Binder design against a KdgM family porin

The target is an oligogalacturonate-specific porin of the KdgM family, from Enterobacteriaceae.

Target sequence: MFWLDTTQYWSTYEHGLSAGYDFSKEWKVSGRFRYDMDKATDKSKGYGNDDRNNRRYDVWIDYRPQKTNFQYQLNLVYYNNGYLTWNDGHKNYTASFKVGYKMGSWIPYMSIADYKGVDKTSSNRQIRWRWGLTYTF

Starting minibinder sequence: GALLEIPISIILDPKGKIYPFRNVVLPKDKSKIPPKLLKELEELAEKHRKENAKYGEAAPEDEKEEEEELERDEANQ

Modelled complex:
Amino acid sequence: MFWLDTTQYWSTYEHGLSAGYDFSKEWKVSGRFRYDMDKATDKSKGYGNDDRNNRRYDVWIDYRPQKTNFQYQLNLVYYNNGYLTWNDGHKNYTASFKVGYKMGSWIPYMSIADYKGVDKTSSNRQIRWRWGLTYTF
Amino acid sequence: GALLEIPISIILDPKGKIYPFRNVVLPKDKSKIPPKLLKELEELAEKHRKENAKYGEAAPEDEKEEEEELERDEANQ
């Protein structure tokens, strides 16, 4: 689902390009570049050359050993936004690691991330713990 | 097949704030989900979205990332 409608002040077109490669039966590396186009209408807002476009780079490394039901993923995200987003910064990253355990159609999982997103007025980074359940229909 | 995900996130800020987010992430192709279950899942997702909004604008960004991760996981199946 695209929840960008809940941030309706963003009149953007999001353009992604993705690629993935299976190095073996157990290892896959994937990447994505996304360019979000949001044309500024007011140069007085201090974005320099009116760059309101956002750039996002994703890398995933998946390890699914064949002799176990465990699944592992490292995800790295880098942001380079045209306007100030994080405590007057244009740049951010998220680094996360996920472990899942395949139980038929169910995959319970847990992940931890080095994250910055819940307080835009702070230069502090956060730790995001996540756990959940994935079901395949 | 189509993937459903039910994540629970806790984001810990060093200033001591805790952000407990919950979500229901649905696949783009909902045709494989029984209609009654789909309605219940959509209602639960909306309930969690409203509860998450109490913690400001961070919740919509985290929810979008969860959706994108699920789409990628479907592609890797």
């Amino acid at each position: 689902m695209f929840w960008l409608d809940t941030t309706q002040y963003w009149s953007t077109y999001e353009h992604g390009l993705s690629a993935g490669y299976d190095f073996s039966k157990e290892w896959k590396v994937s990447g994505r570049f996304r360019y979000d186009m949001d044309k500024a209408t007011d140069k007085s807002k201090g974005y320099g050359n009116d760059d309101r476009n956002n750039r996002r780079y994703d890398v995933w490394i998946d390890y699914r050993p064949q002799k176990t039901n465990f699944q592992y993923q490292l995800n790295l995200v880098y942001y380079n936004n045209g306007y100030l987003t994080w405590n007057d910064g244009h740049k951010n990253y998220t680094a996360s690691f996920k472990v899942g355990y395949k139980m038929g159609s169910w995959i319970p999982y847990m992940s931890i991330a080095d994250y910055k997103g819940v307080d835009k007025t702070s230069s502090n980074r956060q730790i995001r713990w996540r756990w959940g359940l994935t079901y395949t229909f | 097949g189509a993937l459903l995900e039910i994540p629970i996130s806790i984001i810990l800020d060093p200033k001591g704030k805790i952000y407990p987010f919950r979500n229901v992430v649905l696949p783009k192709d909902k045709s494989k989900i029984p209609p009654k279950l789909l309605k219940e899942l959509e209602e639960l997702a909306e309930k969690h979205r409203k509860e998450n909004a109490k913690y400001g604008e961070a919740a919509p960004e985290d929810e979008k990332e969860e959706e994108e991760e699920l789409e990628r996981d479907e592609a890797n199946q």

Nothing here has been assayed; all structures and effects on binding are computed predictions.

The first mutant combines E5R, L12F and K64E. In the binder's first strand, Glu5 hydrogen-bonds to target Tyr109 and Leu12 pairs backbones with target Ile127; in its second helix, Lys64 forms a salt bridge with target Glu14 near target Arg34. The mutant is predicted to bind more strongly than the start and becomes the running best. Arg5 rests on Tyr109 and hydrogen-bonds to target Thr134, Phe12 keeps the pairing, and Glu64 meets target Tyr9, trading repulsion from Arg34 for repulsion from Glu14. No single swap can be credited.

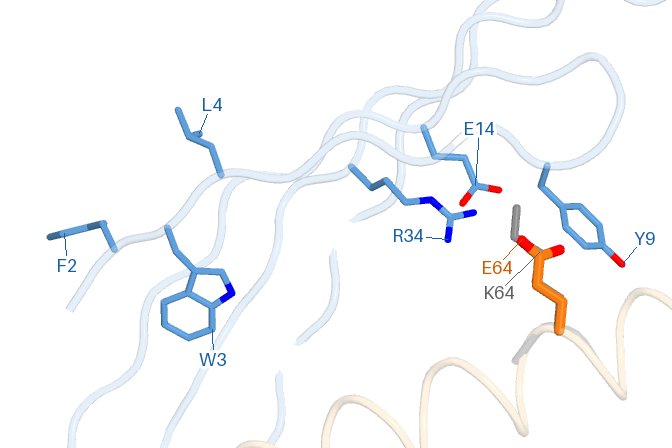
K64E, with the old side chain gray, the new one orange and target residues, including Tyr9, Glu14 and Arg34, blue. Throughout, dashed lines are the polar contacts of just the one model drawn; the text goes by what most predictions agree on, which may be fewer bonds.

I8F changes a binder strand residue that pairs backbones with target Trp131 and lies against it. Modelled engagement is about unchanged, and the running best stays. Phe8 makes the same contacts, so the larger ring seems to add little.

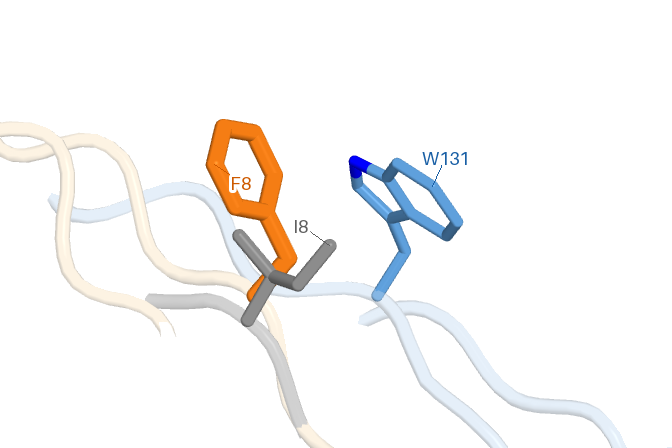
I8F beside target Trp131.

E68N replaces a glutamate of the binder's second helix that bridges to target Arg32, Arg34 and Arg56. The binder is predicted to hold the target far less firmly, and the swap is dropped. No reliable bound structure emerges. A neutral amide probably cannot replace the charge that offsets this arginine cluster.

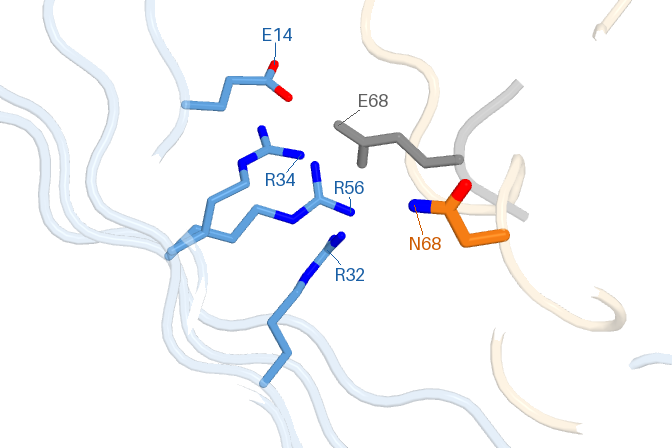
E68N with target Glu14, Arg32, Arg34 and Arg56.

E65K and D73Q alter the same helix, where binder Glu65 bridges to target Arg128 and Arg130, and binder Asp73 to target Lys98. The computed change in binding is a large decrease, and neither is kept. The binder cannot be placed with confidence. Pointing a lysine at arginines and neutralizing a partner of Lys98 could both contribute.

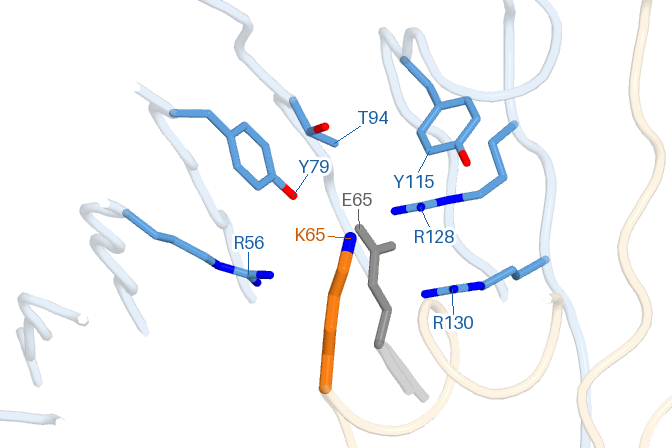
E65K laid onto the earlier pose, near target Arg56, Tyr79, Arg128 and Arg130.

D73G removes the binder side chain that bridges to target Lys98. The predicted interaction is undermined, so Asp73 stays. Gly73 makes no lasting target contact. The lost charge pair is a likely cause, and glycine may also loosen the helix.

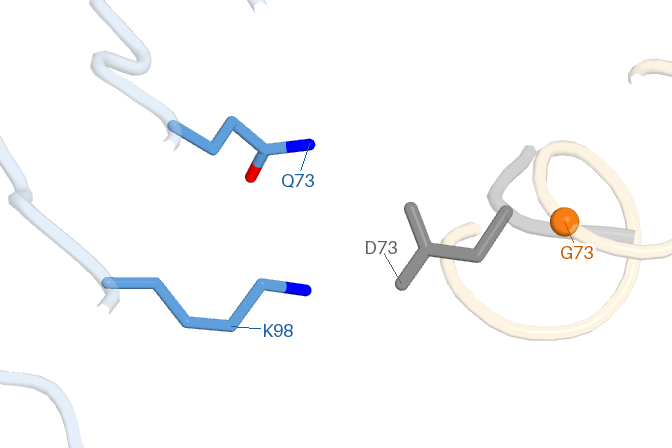
D73G beside target Gln73 and Lys98.

Next come E57A and R72K. Binder Glu57, in a loop, grazes target Lys120, while binder Arg72, in the second helix, hydrogen-bonds to target Ser30, lies on target Trp60 and bridges to target Asp62. The mutant is expected to bind far more weakly than the running best and is set aside. The binder shifts, Ala57 touches target Val118, and Lys72 finds no steady partner. Lysine keeps the charge but lacks arginine's flat, hydrogen-bonding head, which may matter here, though the swaps are not separated.

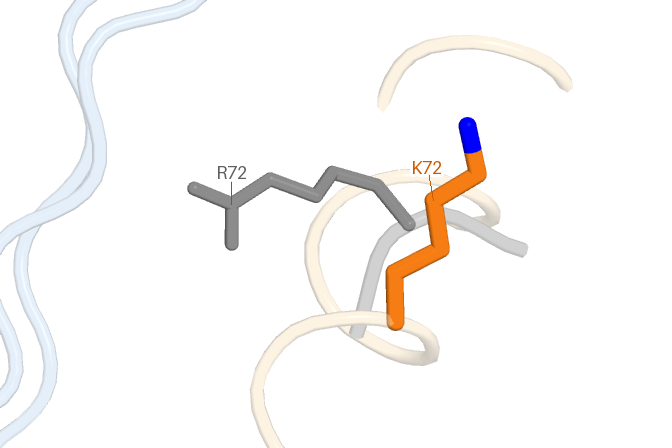
R72K, with the old binder laid onto the new pose and no target residue close enough to draw.

R72Y alone changes the binder's contact with target Ser30, Trp60 and Asp62. Predicted engagement wanes sharply, and Arg72 is retained. Tyr72 leans on target Arg64 instead, the binder moves, and its Glu61 loses a salt bridge to target Lys120. An aromatic ring apparently cannot reproduce arginine's combination of charge, shape and hydrogen bonding.

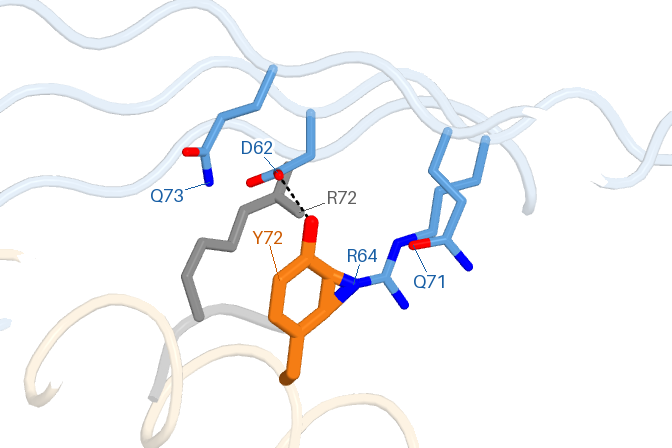
R72Y near target Asp62 and Arg64, with the old binder laid onto the new pose.

L3G and Q77Y sit at opposite ends of the binder chain: Leu3 packs against target Thr134 and Thr136, and Gln77 just brushes Thr136. The modelled binder holds the target less firmly, and both swaps are dropped. Gly3 only skims target Tyr135 to Phe137, and Tyr77 scarcely reaches target Arg64. Lost leucine packing and a more flexible strand are plausible causes, although Tyr77 may share the blame.

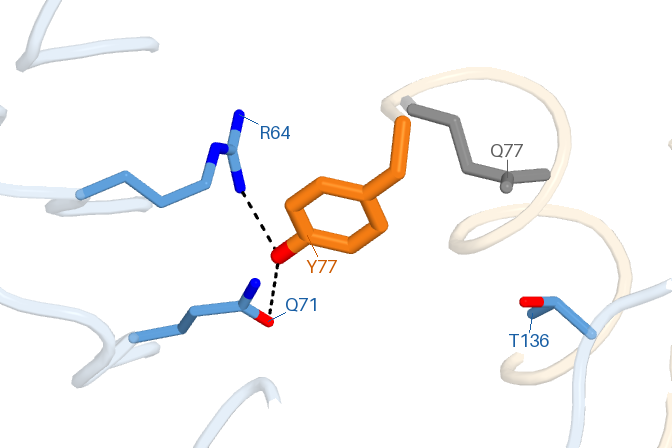
Q77Y with target Arg64, Gln71 and Thr136.

E66M replaces a residue of the binder's second helix that both packs against target Arg130 and forms a salt bridge with it. The computed change in binding is an increase, making this the running best. Met66 keeps the packing without the charge, while binder Asp62 regains a bridge to target Arg128, and binder Arg5 and Pro7 settle against target Thr134 and Arg130, respectively. With binder Asp62 and Glu69 already serving Arg130, another acid may be worth less than nonpolar contact along the arginine.

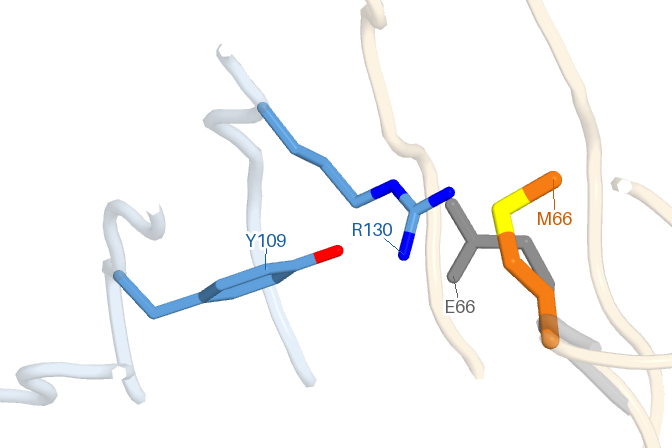
E66M beside target Tyr109 and Arg130.

A58K changes a small residue of the binder's second helix that sits against target Val118. The swap weakens the predicted interaction and is not kept. Lys58 has no stable contact, and the links from binder Asp13 to target Gln126 and binder Glu61 to target Lys120 disappear. A long, charged side chain probably fits poorly against this valine.

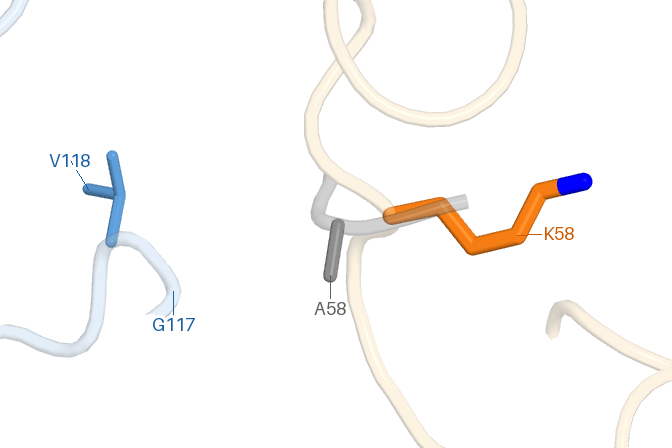
A58K beside target Gly117 and Val118.

E64Y replaces the binder glutamate lying near the like charge of target Glu14. The mutant is expected to bind on par with the running best, which stands. Tyr64 rests on target Tyr9 and hydrogen-bonds to target Glu14 and Arg34. These contacts look favorable and do not explain the lack of gain.

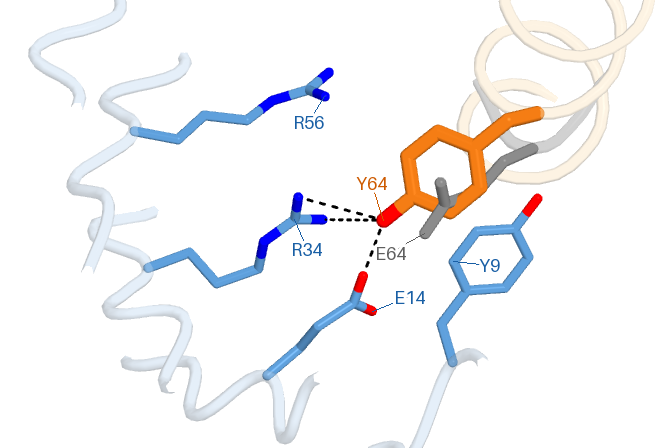
E64Y with target Tyr9, Glu14, Arg34 and Arg56.

D62E, E64G and E69Y all fall in the binder's second helix. Its Asp62 bridges to target Arg128 and Arg130, its Glu64 neighbors target Glu14, and its Glu69 bridges to target Lys98 and Arg130. Computed engagement falls steeply, and the mutant is discarded. There is no dependable complex to inspect. Losing the charge at 69, lengthening the acid at 62 and putting glycine in a helix could each hurt.

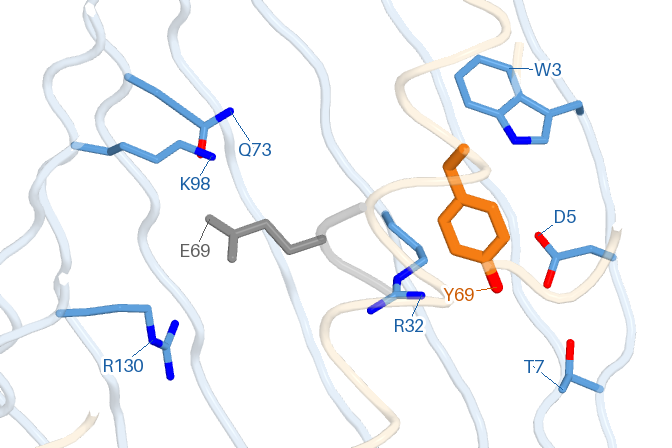
E69Y laid onto the earlier pose, near target Arg32, Lys98 and Arg130.

K28L changes a binder loop residue with no steady target contact, and E64K restores the binder's original lysine near target Glu14. The binder is predicted to hold the target about as firmly, so neither is adopted. Leu28 stays unengaged, while Lys64 touches target Tyr9 and bridges to Glu14 but lies near target Arg34. With both charges nearby, position 64 seems to have little preference, which casts doubt on K64E as the source of the first gain.

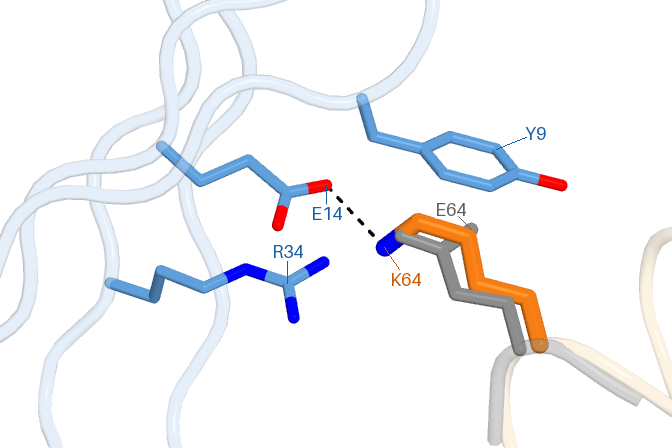
E64K with target Tyr9, Glu14 and Arg34.

M66V shortens the binder side chain lying along target Arg130. The computed change in binding is essentially none, and Met66 stays. Val66 still packs there, although binder Asp62 loses its bridge to target Arg128. This suggests that nonpolar character at 66 matters more than methionine's length or that bridge.

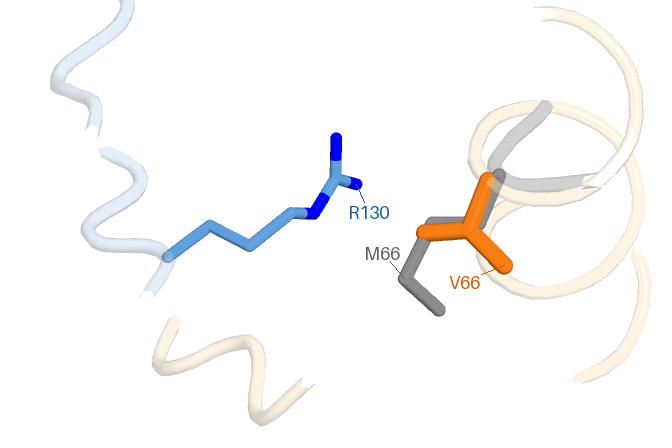
M66V beside target Arg130.

G1V, L4H and L37M gather at the target's last strand. Binder Gly1 grazes target Thr136 and Phe137, binder Leu4 pairs backbones with target Tyr135 and packs against it and Phe137, and Leu37, in the binder's first helix, brushes Phe137. The predicted interaction is severely undermined, and the swaps are dropped. Yet His4 keeps the leucine's contacts, Val1 meets Thr136 and Met37 meets Phe137. The contacts do not explain the loss, though polar histidine may suit this aromatic patch poorly.

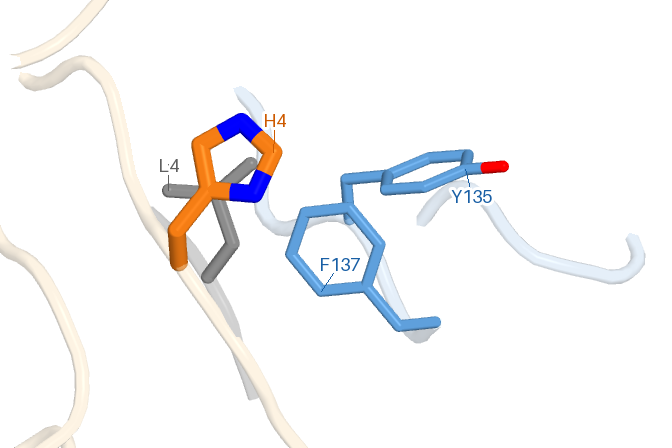
L4H beside target Tyr135 and Phe137.

D13N, E69K and R72D come together. Binder Asp13 hydrogen-bonds to target Gln126, binder Glu69 bridges to target Lys98 and Arg130, and binder Arg72 engages target Ser30, Trp60 and Asp62. The mutant is expected to bind much more weakly than the running best and is rejected. Its placement on the target is uncertain. Both charge reversals would face like charges, a likely cause, while the effect of Asn13 is unknown.

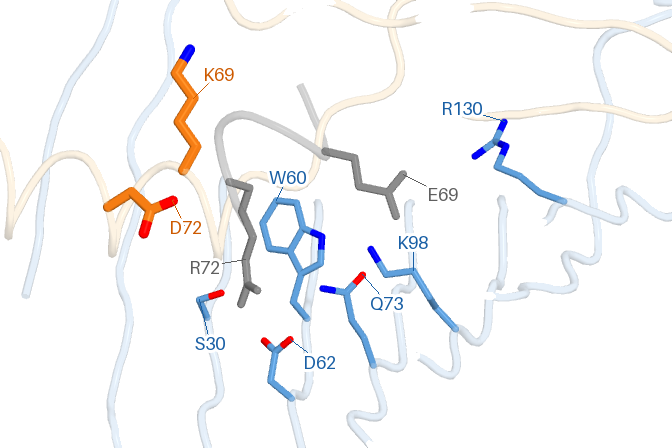
E69K and R72D laid onto the earlier pose, near target Trp60, Asp62, Lys98 and Arg130.

I11V, E68P and D73K span the binder's strand and helix. Ile11 nestles among target Tyr115, Val118, Gln126 and Arg128, Glu68 bridges to the target's arginine cluster, and Asp73 engages target Gln73 and Lys98. Modelled engagement wanes greatly, and none is kept. The binder shifts, and Val11 retains its neighbors while Pro68 and Lys73 lose theirs. Missing salt bridges and a helix-breaking proline are the likelier causes.

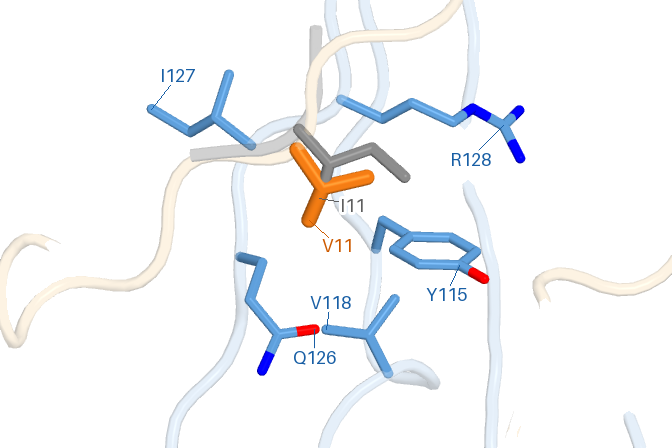
I11V among target Tyr115, Val118, Gln126 and Arg128.

I8V and R72Y alter the binder's contact with target Trp131 and its hold on target Ser30, Trp60 and Asp62, respectively. The binder is predicted to grip far less firmly, and the running best stands. Val8 keeps its contacts, but Tyr72 only rests against target Asp62 and Arg64, and the shifted binder's Arg5 leaves target Tyr109 and Thr134. Given its earlier effect alone, R72Y probably accounts for the loss.

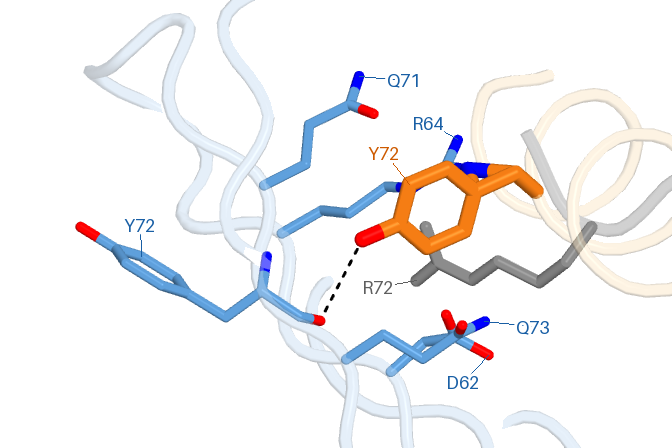
R72Y near target Asp62, Arg64 and Gln73, with the old binder laid onto the new pose.

P7S and I11Y both lie in the binder's first strand, where Pro7 touches target Arg130 and Ile11 sits among target Tyr115, Val118, Gln126 and Arg128. The computed change in binding is an increase, and both swaps are carried forward. Tyr11 keeps the same neighbors, Ser7 makes only glancing contact, and binder Ile6 now packs against target Leu133, although the bridges from binder Asp62 to target Arg128 and binder Glu69 to target Lys98 lapse. Tyrosine may fill its site better, and removing proline may relax the strand, but neither swap is isolated.

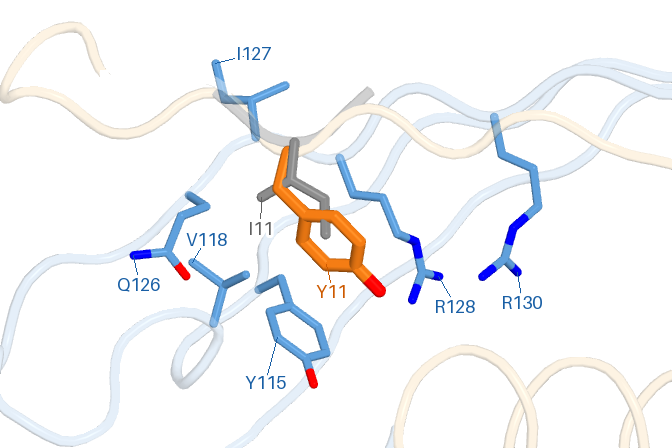
I11Y among target Tyr115, Val118, Gln126 and Arg128.

This mutant is the overall best. It carries E5R, P7S, I11Y, L12F, K64E and E66M, and is predicted to bind far better than the start, with a confidently modelled interface.

Final sequence: GALLRISISIYFDPKGKIYPFRNVVLPKDKSKIPPKLLKELEELAEKHRKENAKYGEAAPEDEEEMEEELERDEANQ

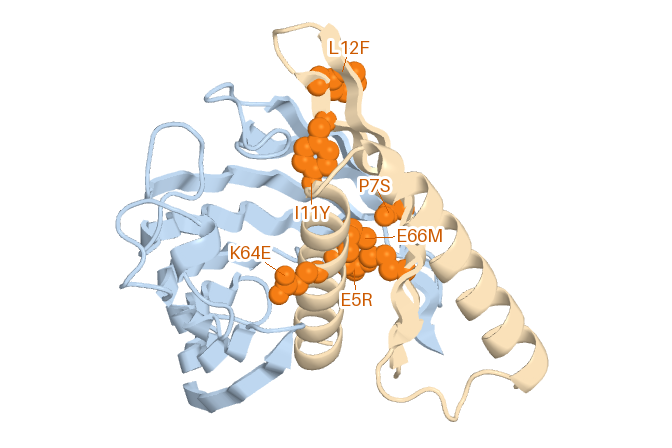
The final complex, with the target pale blue, the binder pale orange and side chains that differ from the start as orange spheres.

The predictions favor a binder strand that pairs backbones with target Ile127 to Phe137. Along that binder strand, the best design keeps leucines at 3 and 4, a hydrophobic residue at 8, and serine at 7 together with tyrosine at 11; Arg5 and Phe12 belong to a favorable set but are untested alone.

On the binder's second helix, the predictions favor Glu68 against target Arg32, Arg34 and Arg56, Arg72 against target Ser30, Trp60 and Asp62, and Asp73 against target Lys98. Acids at binder positions 62, 65 and 69 also appear to suit target Arg128 and Arg130, though that evidence comes from combined swaps. Position 66 does better nonpolar, 58 does better as alanine than lysine, and 64 accepts glutamate, lysine or tyrosine. The predictions argue against replacing binder Arg72, neutralizing binder Glu68, pointing lysines at the target's basic patch around Lys98, Arg128 and Arg130, or putting glycine or proline into this helix.